The target is the high-potential iron-sulfur protein from Rhodovibrio, and the binder is a nanobody; residues are numbered sequentially along each chain as shown.

Target sequence: MSRRGFFGRAFATGAVALGAAKILSSREAHAQKAPKQAVQYQENPKGDQHCANCQFWIAPEGGSEMGQCQIVQGEISPDAWCNLWAKA

Starting nanobody: EVQLVESGGGLVQAGGSLRLSCAASGFTSDHNLFTWYRQAPGKEREWVAAIDYGGVTFYADSVKGRFTISRDNSKNTVYLQMNSLKPEDTAVYYCNVMLYERGQPALSYWGQGTQVTVSS

In silico complex, binder last:
Amino acid sequence: MSRRGFFGRAFATGAVALGAAKILSSREAHAQKAPKQAVQYQENPKGDQHCANCQFWIAPEGGSEMGQCQIVQGEISPDAWCNLWAKA
Amino acid sequence: EVQLVESGGGLVQAGGSLRLSCAASGFTSDHNLFTWYRQAPGKEREWVAAIDYGGVTFYADSVKGRFTISRDNSKNTVYLQMNSLKPEDTAVYYCNVMLYERGQPALSYWGQGTQVTVSS
Repeated sequence: MSRRGFFGRAFATGAVALGAAKILSSREAHAQKAPKQAVQYQENPKGDQHCANCQFWIAPEGGSEMGQCQIVQGEISPDAWCNLWAKA
Repeated sequence: EVQLVESGGGLVQAGGSLRLSCAASGFTSDHNLFTWYRQAPGKEREWVAAIDYGGVTFYADSVKGRFTISRDNSKNTVYLQMNSLKPEDTAVYYCNVMLYERGQPALSYWGQGTQVTVSS
């Protein structure tokens, strides 16, 4: 007559955050620029600062008026500005 | 090596609050931008908030007035205080740092994410 059971719902409080076994670091660098909203991009200069005199500016080729930025996504107006502006 | 470790996620009722942390190490440049992103299941990752080295902050429209990003440069740690949480805020939240230098491509590094679940 053995028994017994054991019953019992081991009270697994599994609710204790079982899940988050995260890999807690990443060493991969990604070539990824910031979205315009993250850097307060504006279409107008700030004083004498603007994209065309910024060290991160990438001038357009051909007849295009819009250039690029090394750190901000999308087409960049030479007369625009963002808060990461730095003198060329 | 650059490392970002997020913490502070969890399950919370709608209307509640959570504070996320992102402990960073492995770089010393002041040319950095910290950003929180989030990704809900089946959706594209979306930008949430950013803070530059000088402490200037920016927010996505969907979180303005409810979320506050801050940083403690002495601990190289960034925080996201999330108030008035809604079920729509349910996502994995990722910390990102973009490092940038003159004449070089911008390089971003990601943490592994922390789950935030907001129940009705």

All structures here are computed models, and every statement about binding is a prediction derived from the modelled interface, not a measurement.

Versus the starting nanobody, the parent of the first mutant, the double mutation V56T, Y100L is predicted to bind better. Position 56 lies in the second complementarity-determining region (CDR2) and has no steady contact with the target before or after. Position 100, in CDR3, packs against target Phe56, Ile71 and Leu84 both as tyrosine and as leucine, so a purely hydrophobic side chain probably suits this greasy patch. The pose also shifts: binder Leu33 now packs on target Leu84, the side chain of Tyr37 hydrogen-bonds to the backbone of target Lys33, and the backbone of Glu101 bonds to target Gln55. Some packing by Phe58 and Met98 is lost. The two mutations are not separated, so neither earns the credit alone. Both are carried forward in the new parent.

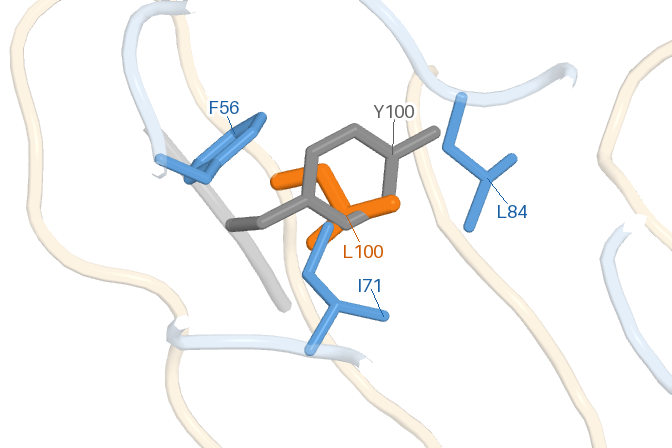
Close-up of Y100L, with the old side chain gray, the new one orange and target residues Phe56, Ile71 and Leu84 blue; the old binder is laid onto the new pose. These views use one predicted model apiece and draw its polar contacts as dashes; the text counts only contacts that most of the models share.

The next mutant combines L33D in CDR1 with G103K in CDR3, and the model expects it to bind the target far worse. In the parent, Leu33 packs on target Leu84, and the backbone of Gly103 hydrogen-bonds to target Gln55. The mutant yields no reliable placement, so its new contacts cannot be described. A charged aspartate is a poor replacement for leucine against another leucine, which may contribute, but the pair does not show which mutation does the damage. The parent is retained.

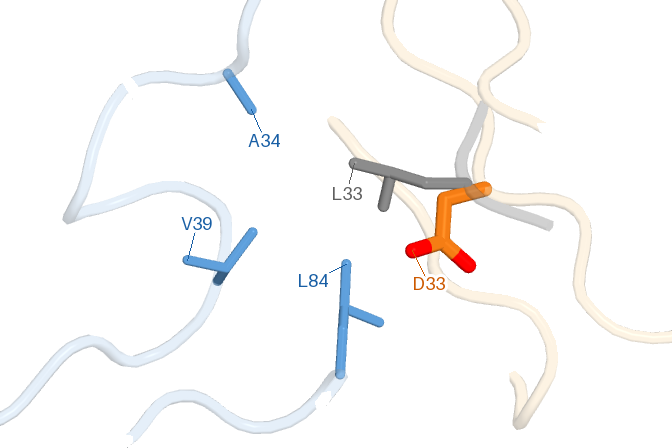
Close-up of L33D, laid onto the earlier design's pose, with target residues Ala34, Val39 and Leu84.

The modelled interface of L100M, A106P, two CDR3 mutations, is likely far worse than that of the parent. Leu100 packs on target Phe56, Ile71 and Leu84. Ala106 packs on target Phe56, while its backbone hydrogen-bonds to target Gln70. No trustworthy pose emerges for the mutant. Methionine is also hydrophobic, so polarity offers no explanation, and the parent's contacts do not show which substitution is at fault. Neither is kept.

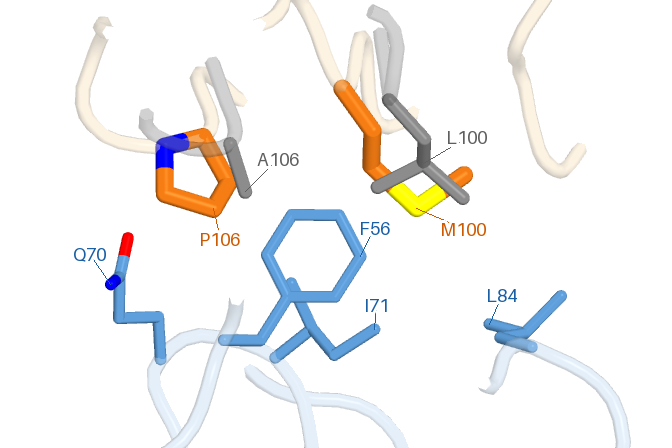
Close-up of A106P and L100M, with target residues Phe56, Gln70, Ile71 and Leu84.

Versus the parent, F58W, L100M is predicted to bind far worse. Phe58, in CDR2, packs on target Ala38 and Gln40, whereas Leu100 sits in the hydrophobic patch already described. Again the model cannot place the mutant with confidence. Tryptophan is larger than phenylalanine and may crowd position 58, but L100M is present as well, so the cause remains open. The parent stands.

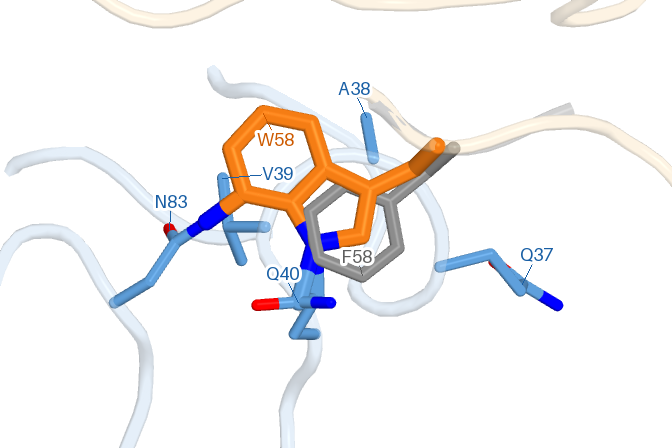
Close-up of F58W, with target residues Gln37, Ala38, Val39, Gln40 and Asn83.

For the single CDR3 mutation R102Q, the prediction is that the mutant binds about as well as the parent. The side chain of Arg102 hydrogen-bonds to the backbone of target Lys87. Glutamine keeps that bond and adds one to target Gln55. Both side chains are polar and able to hydrogen-bond, which probably explains why the exchange is tolerated, although the additional contact brings no predicted gain. Arginine stays in the parent.

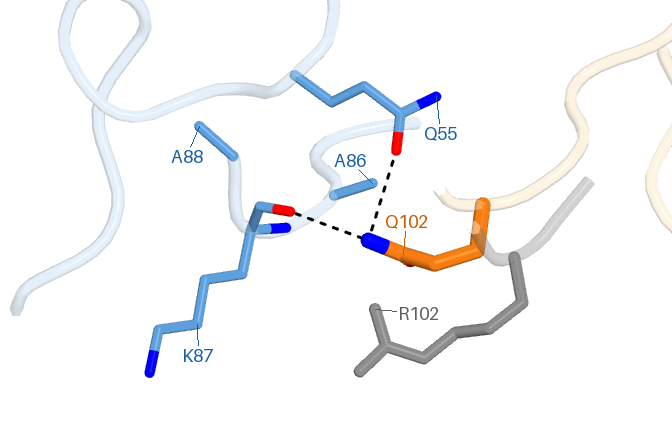
Close-up of R102Q, with target residues Gln55, Ala86, Lys87 and Ala88.

The modelled interface of L100R is likely far worse than the parent's. This mutation stands alone, so the result belongs to position 100. Leucine there packs on target Phe56, Ile71 and Leu84; with arginine, the model finds no dependable pose. The likely reason is charge, since a positively charged side chain gains little from three hydrophobic neighbours. Leu100 is kept.

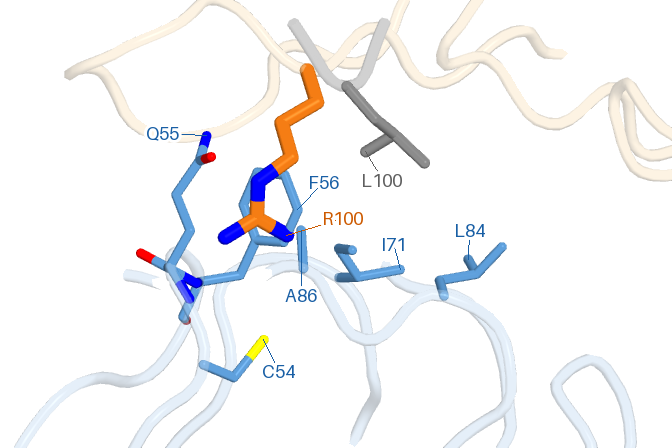
Close-up of L100R, laid onto the earlier design's pose, with target residues Cys54, Gln55, Phe56, Ile71, Leu84 and Ala86.

Versus the parent, the triple mutation D52Y, P105V, A106M is predicted to bind far worse. The side chain of Asp52, in CDR2, hydrogen-bonds to target Asn83. In CDR3, Pro105 has only marginal contact with target Gln70, while Ala106 packs on target Phe56 and bonds through its backbone to Gln70. The mutant's placement is unreliable. Replacing the small, charged aspartate with a bulky aromatic ring could cost the bond to Asn83, but three simultaneous mutations prevent any firm assignment. The parent does not change.

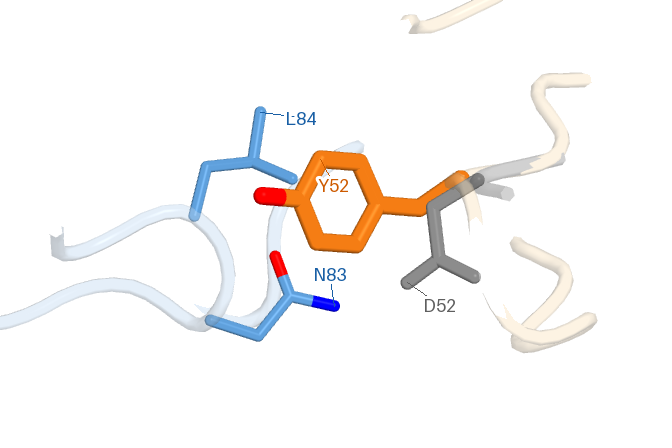
Close-up of D52Y, laid onto the earlier design's pose, with target residues Asn83 and Leu84.

With Y53H, F58S, both in CDR2, the mutant is expected to bind the target better than the parent. Tyr53 has no steady target contact, and His53 makes only a slight one with target Leu84. At position 58, phenylalanine packs on target Ala38 and Gln40. Serine keeps the packing on Ala38, gives up Gln40, and hydrogen-bonds through its side chain to the backbone of Ala38. A small polar side chain may therefore suit this spot, although the contribution of Y53H is not isolated. Both mutations enter the new parent.

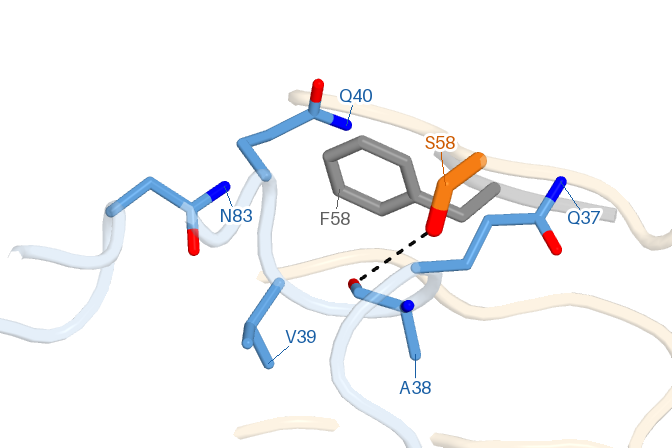
Close-up of F58S, with target residues Gln37, Ala38, Val39, Gln40 and Asn83.

The modelled interface of S29V, G54K, M98I is likely better than that of the parent. Positions 29, in CDR1, and 54, in CDR2, lack steady target contacts before and after. In CDR3, Met98 packs on target Lys33 and Ile71, while Ile98 only grazes Ile71. The direct contacts at the mutated positions thus do not explain the gain. The pose shifts, however, and the side chain of binder His31 now hydrogen-bonds to the backbone of target Leu84, which may help. All three mutations are carried forward together.

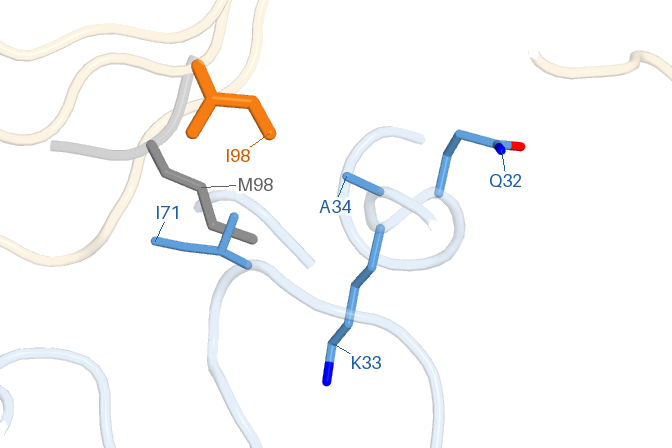
Close-up of M98I, with target residues Gln32, Lys33, Ala34 and Ile71.

Versus this new parent, H31I, Q104H is predicted to bind worse. His31, in CDR1, packs on target Leu84 and bonds through its side chain to that residue's backbone. In CDR3, the backbone of Gln104 hydrogen-bonds to target Gln55. Both contacts disappear in the mutant as the pose shifts. Isoleucine's side chain cannot hydrogen-bond, which plausibly accounts for the loss at position 31, but the shares of the two mutations remain unknown. Neither is adopted.

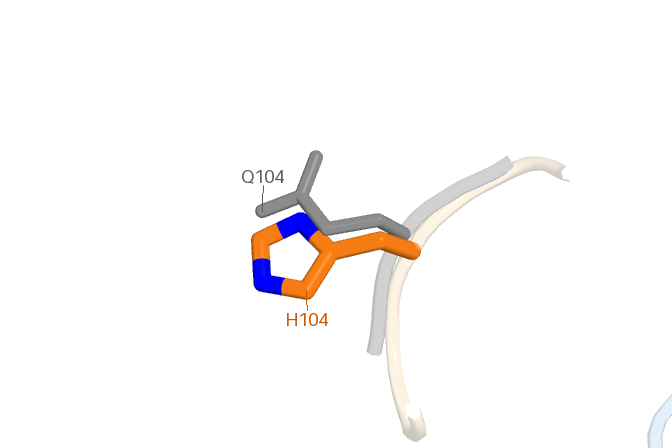
Close-up of Q104H, with the old binder laid onto the new pose; no target residue is close enough to be drawn.

Pairing T28D in CDR1 with A106P in CDR3 gives a mutant that the model expects to bind about as well as the parent. Position 28 touches nothing steadily in either form. Ala106 packs on target Phe56 and has a backbone bond to Gln70. Proline loses that bond but packs on Phe56, Gln70 and Ile71, and this broader packing may compensate. The parent remains in place.

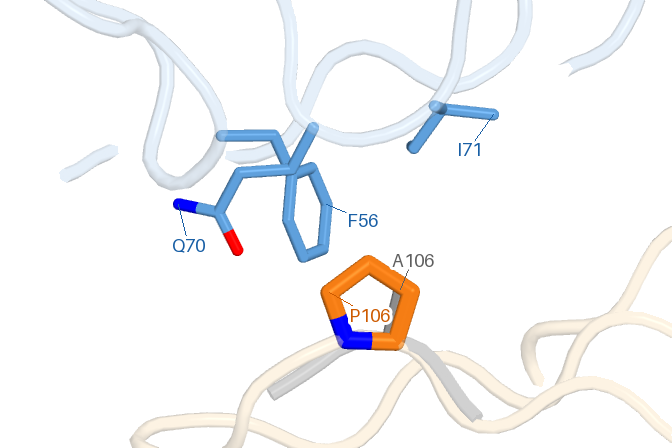
Close-up of A106P, with the old binder laid onto the new pose and target residues Phe56, Gln70 and Ile71.

On its own, A106P likewise has a modelled interface likely equal to the parent's. Proline again exchanges the backbone bond to target Gln70 for packing on Phe56, Gln70 and Ile71. Elsewhere, the side-chain bond from Ser58 to the backbone of target Ala38 and the backbone bond from Gln104 to target Gln55 are lost. The added packing may offset these losses, proline being compact and largely nonpolar. Alanine is retained.

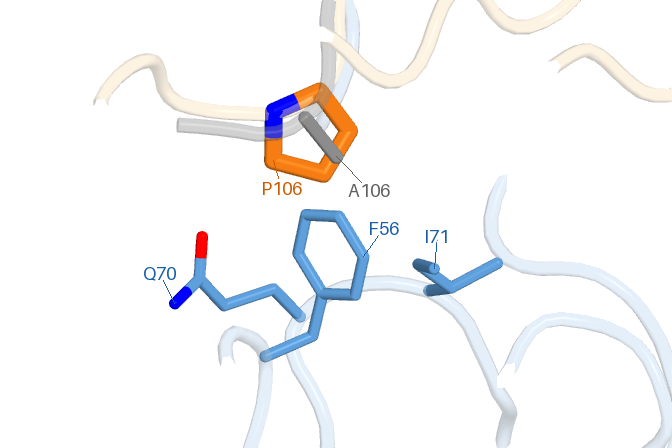
Close-up of A106P as a single mutation, with target residues Phe56, Gln70 and Ile71.

Versus the parent, H31R, E101F, L107E is predicted to bind equally well. Arg31 keeps the side-chain bond to the backbone of target Leu84 but loses the packing on that residue. Position 101, in CDR3, bonds to target Gln55 through its backbone, and so tolerates phenylalanine in place of glutamate without losing the contact. Position 107, also in CDR3, has no steady contact in either form. New contacts by Tyr37, Lys54 and Ile98 bring no predicted advantage, and the contacts do not explain why. The mutations are set aside.

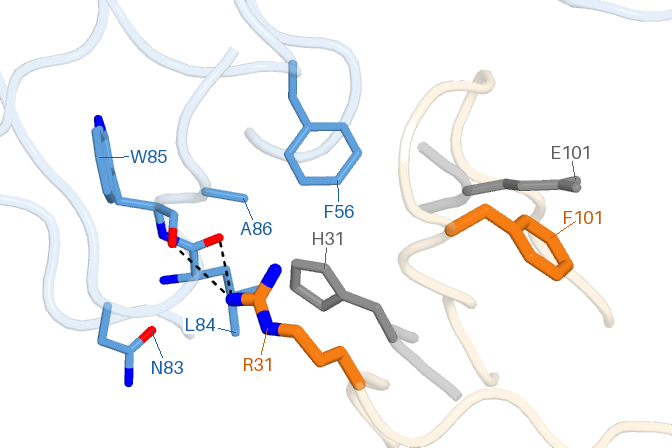
Close-up of H31R and E101F, with target residues Phe56, Asn83, Leu84, Trp85 and Ala86.

The CDR3 mutation Q104R gives a mutant expected to bind the target about as well as the parent. Glutamine and arginine both hydrogen-bond to target Gln55 through the backbone. Since the side chain does not make this contact, its larger size and positive charge probably matter little. Gln104 stays.

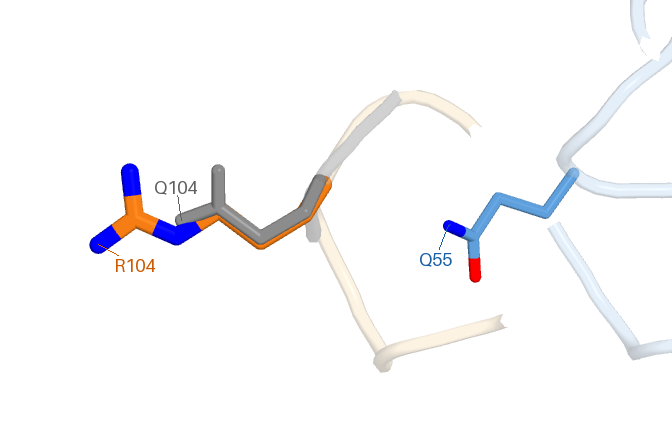
Close-up of Q104R, with the old binder laid onto the new pose and target residue Gln55.

The modelled interface of L107D is likely equal to that of the parent. Neither leucine nor aspartate at this CDR3 position has a steady contact with the target in these models, so even a change from hydrophobic to negatively charged has little to disturb. The parent keeps Leu107.

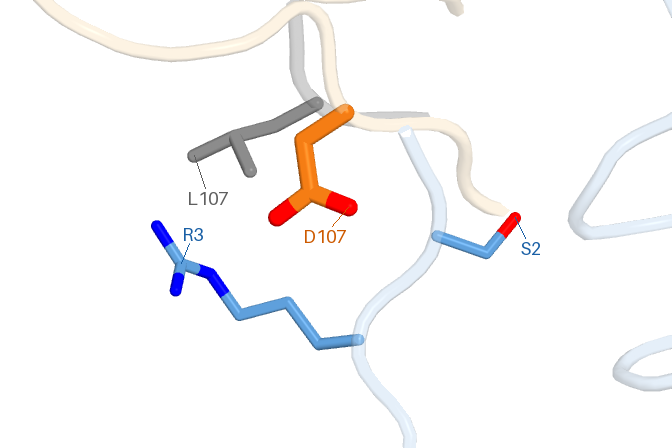
Close-up of L107D, with target residues Ser2 and Arg3.

Versus the parent, F34V is predicted to bind better. Position 34 lies in CDR1 and does not touch the target steadily in either form, so any effect must be indirect; the smaller valine may let the nanobody settle differently. In the shifted pose, binder Asp52 and His53 pack on target Leu84, and the side chain of Lys54 hydrogen-bonds to the backbone of target Asn83. In exchange, His31 loses its bond to Leu84, Ala50 its packing on Ala38, and Leu100 its packing on Ile71. Val34 is carried forward.

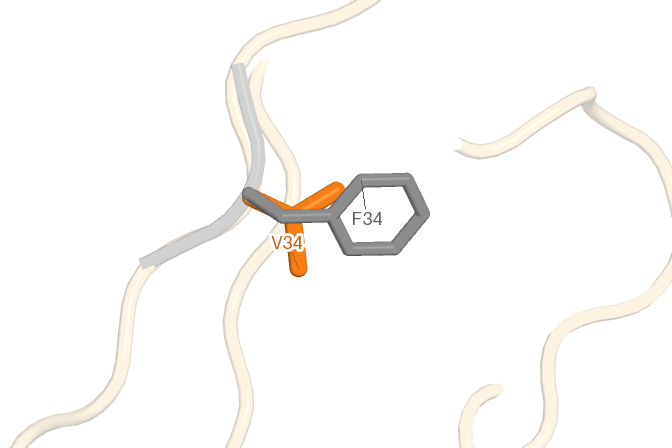
Close-up of F34V; no target residue is close enough to be drawn.

The CDR3 mutation A106W gives a mutant that the model expects to bind the target worse than this latest parent. Ala106 packs on target Phe56 and Ile71 and bonds through its backbone to Gln70. Tryptophan packs on Gln70 and Ile71 but loses both Phe56 and the backbone bond. Leu33 and Asp52 also lose their packing on target Leu84, and Leu100 its packing on Phe56, while Ala50 and Ile98 gain contacts. Tryptophan's bulk is the likely difficulty. The mutation is rejected.

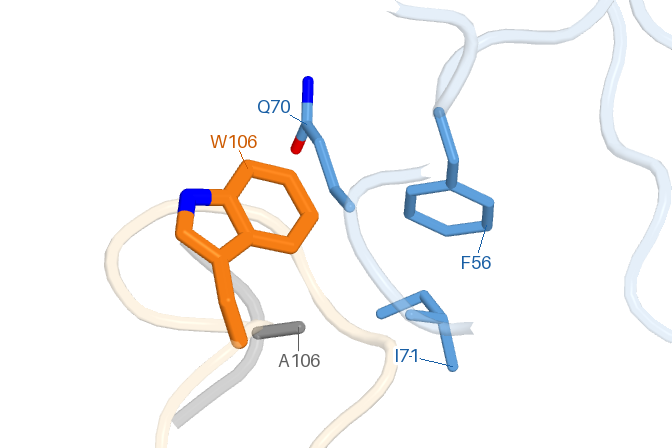
Close-up of A106W, with the old binder laid onto the new pose and target residues Phe56, Gln70 and Ile71.

The overall best design is therefore the F34V mutant, which also carries V56T, Y100L, Y53H, F58S, S29V, G54K and M98I. It is predicted to bind far better than the starting nanobody, and its modelled interface is a confident one.

Final nanobody: EVQLVESGGGLVQAGGSLRLSCAASGFTVDHNLVTWYRQAPGKEREWVAAIDHKGTTSYADSVKGRFTISRDNSKNTVYLQMNSLKPEDTAVYYCNVILLERGQPALSYWGQGTQVTVSS

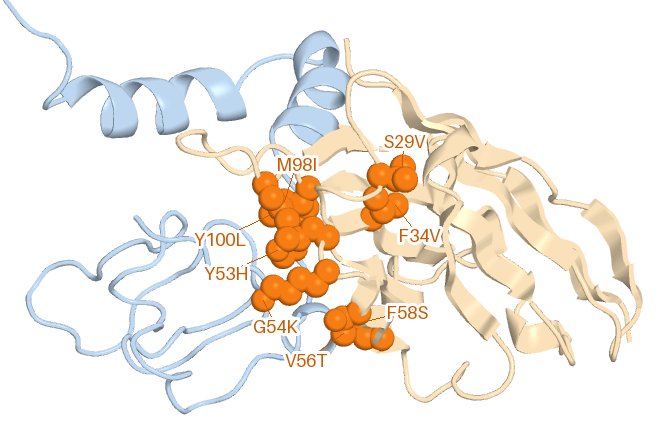
The whole final complex, with the target pale blue, the binder pale orange and the side chains that differ from the starting nanobody shown as orange spheres.

Taken together, the predictions favor a binder that places a hydrophobic side chain at position 100, against target Phe56 and Leu84. Leucine serves well there. Arginine is to be avoided, and methionine is suspect, since it appears in two much weaker mutants, though never alone. Position 106 favors a compact residue: alanine and proline are predicted to be equivalent, whereas tryptophan is worse. Methionine there is untested on its own.

Around target Ala38, the unchanged framework residue Trp47 packs on Pro35, Gln37 and Ala38, while a small polar serine at position 58 bonds to the backbone of Ala38. The case for serine is provisional, because it arrives together with Y53H. Near target Asn83 and Leu84, the final model uses Asp52 and Lys54 for hydrogen bonds to Asn83, and Leu33, Asp52 and His53 for packing on Leu84. It is prudent to keep leucine at 33 and aspartate at 52, although their replacements are tested only in combination.

Target Gln55 is met largely by the backbone of CDR3 residues 101, 103 and 104. Side chains at 101 and 104 therefore appear exchangeable as long as the loop keeps its place, as Phe101 and Arg104 suggest; Q104H, tested with H31I, is a caution. Position 102 needs a side chain able to hydrogen-bond, and either arginine or glutamine suffices. Position 107 tolerates acidic residues without predicted gain. Finally, position 34 shows that a residue without steady target contact can still matter: there, the predictions favor valine over the bulkier phenylalanine.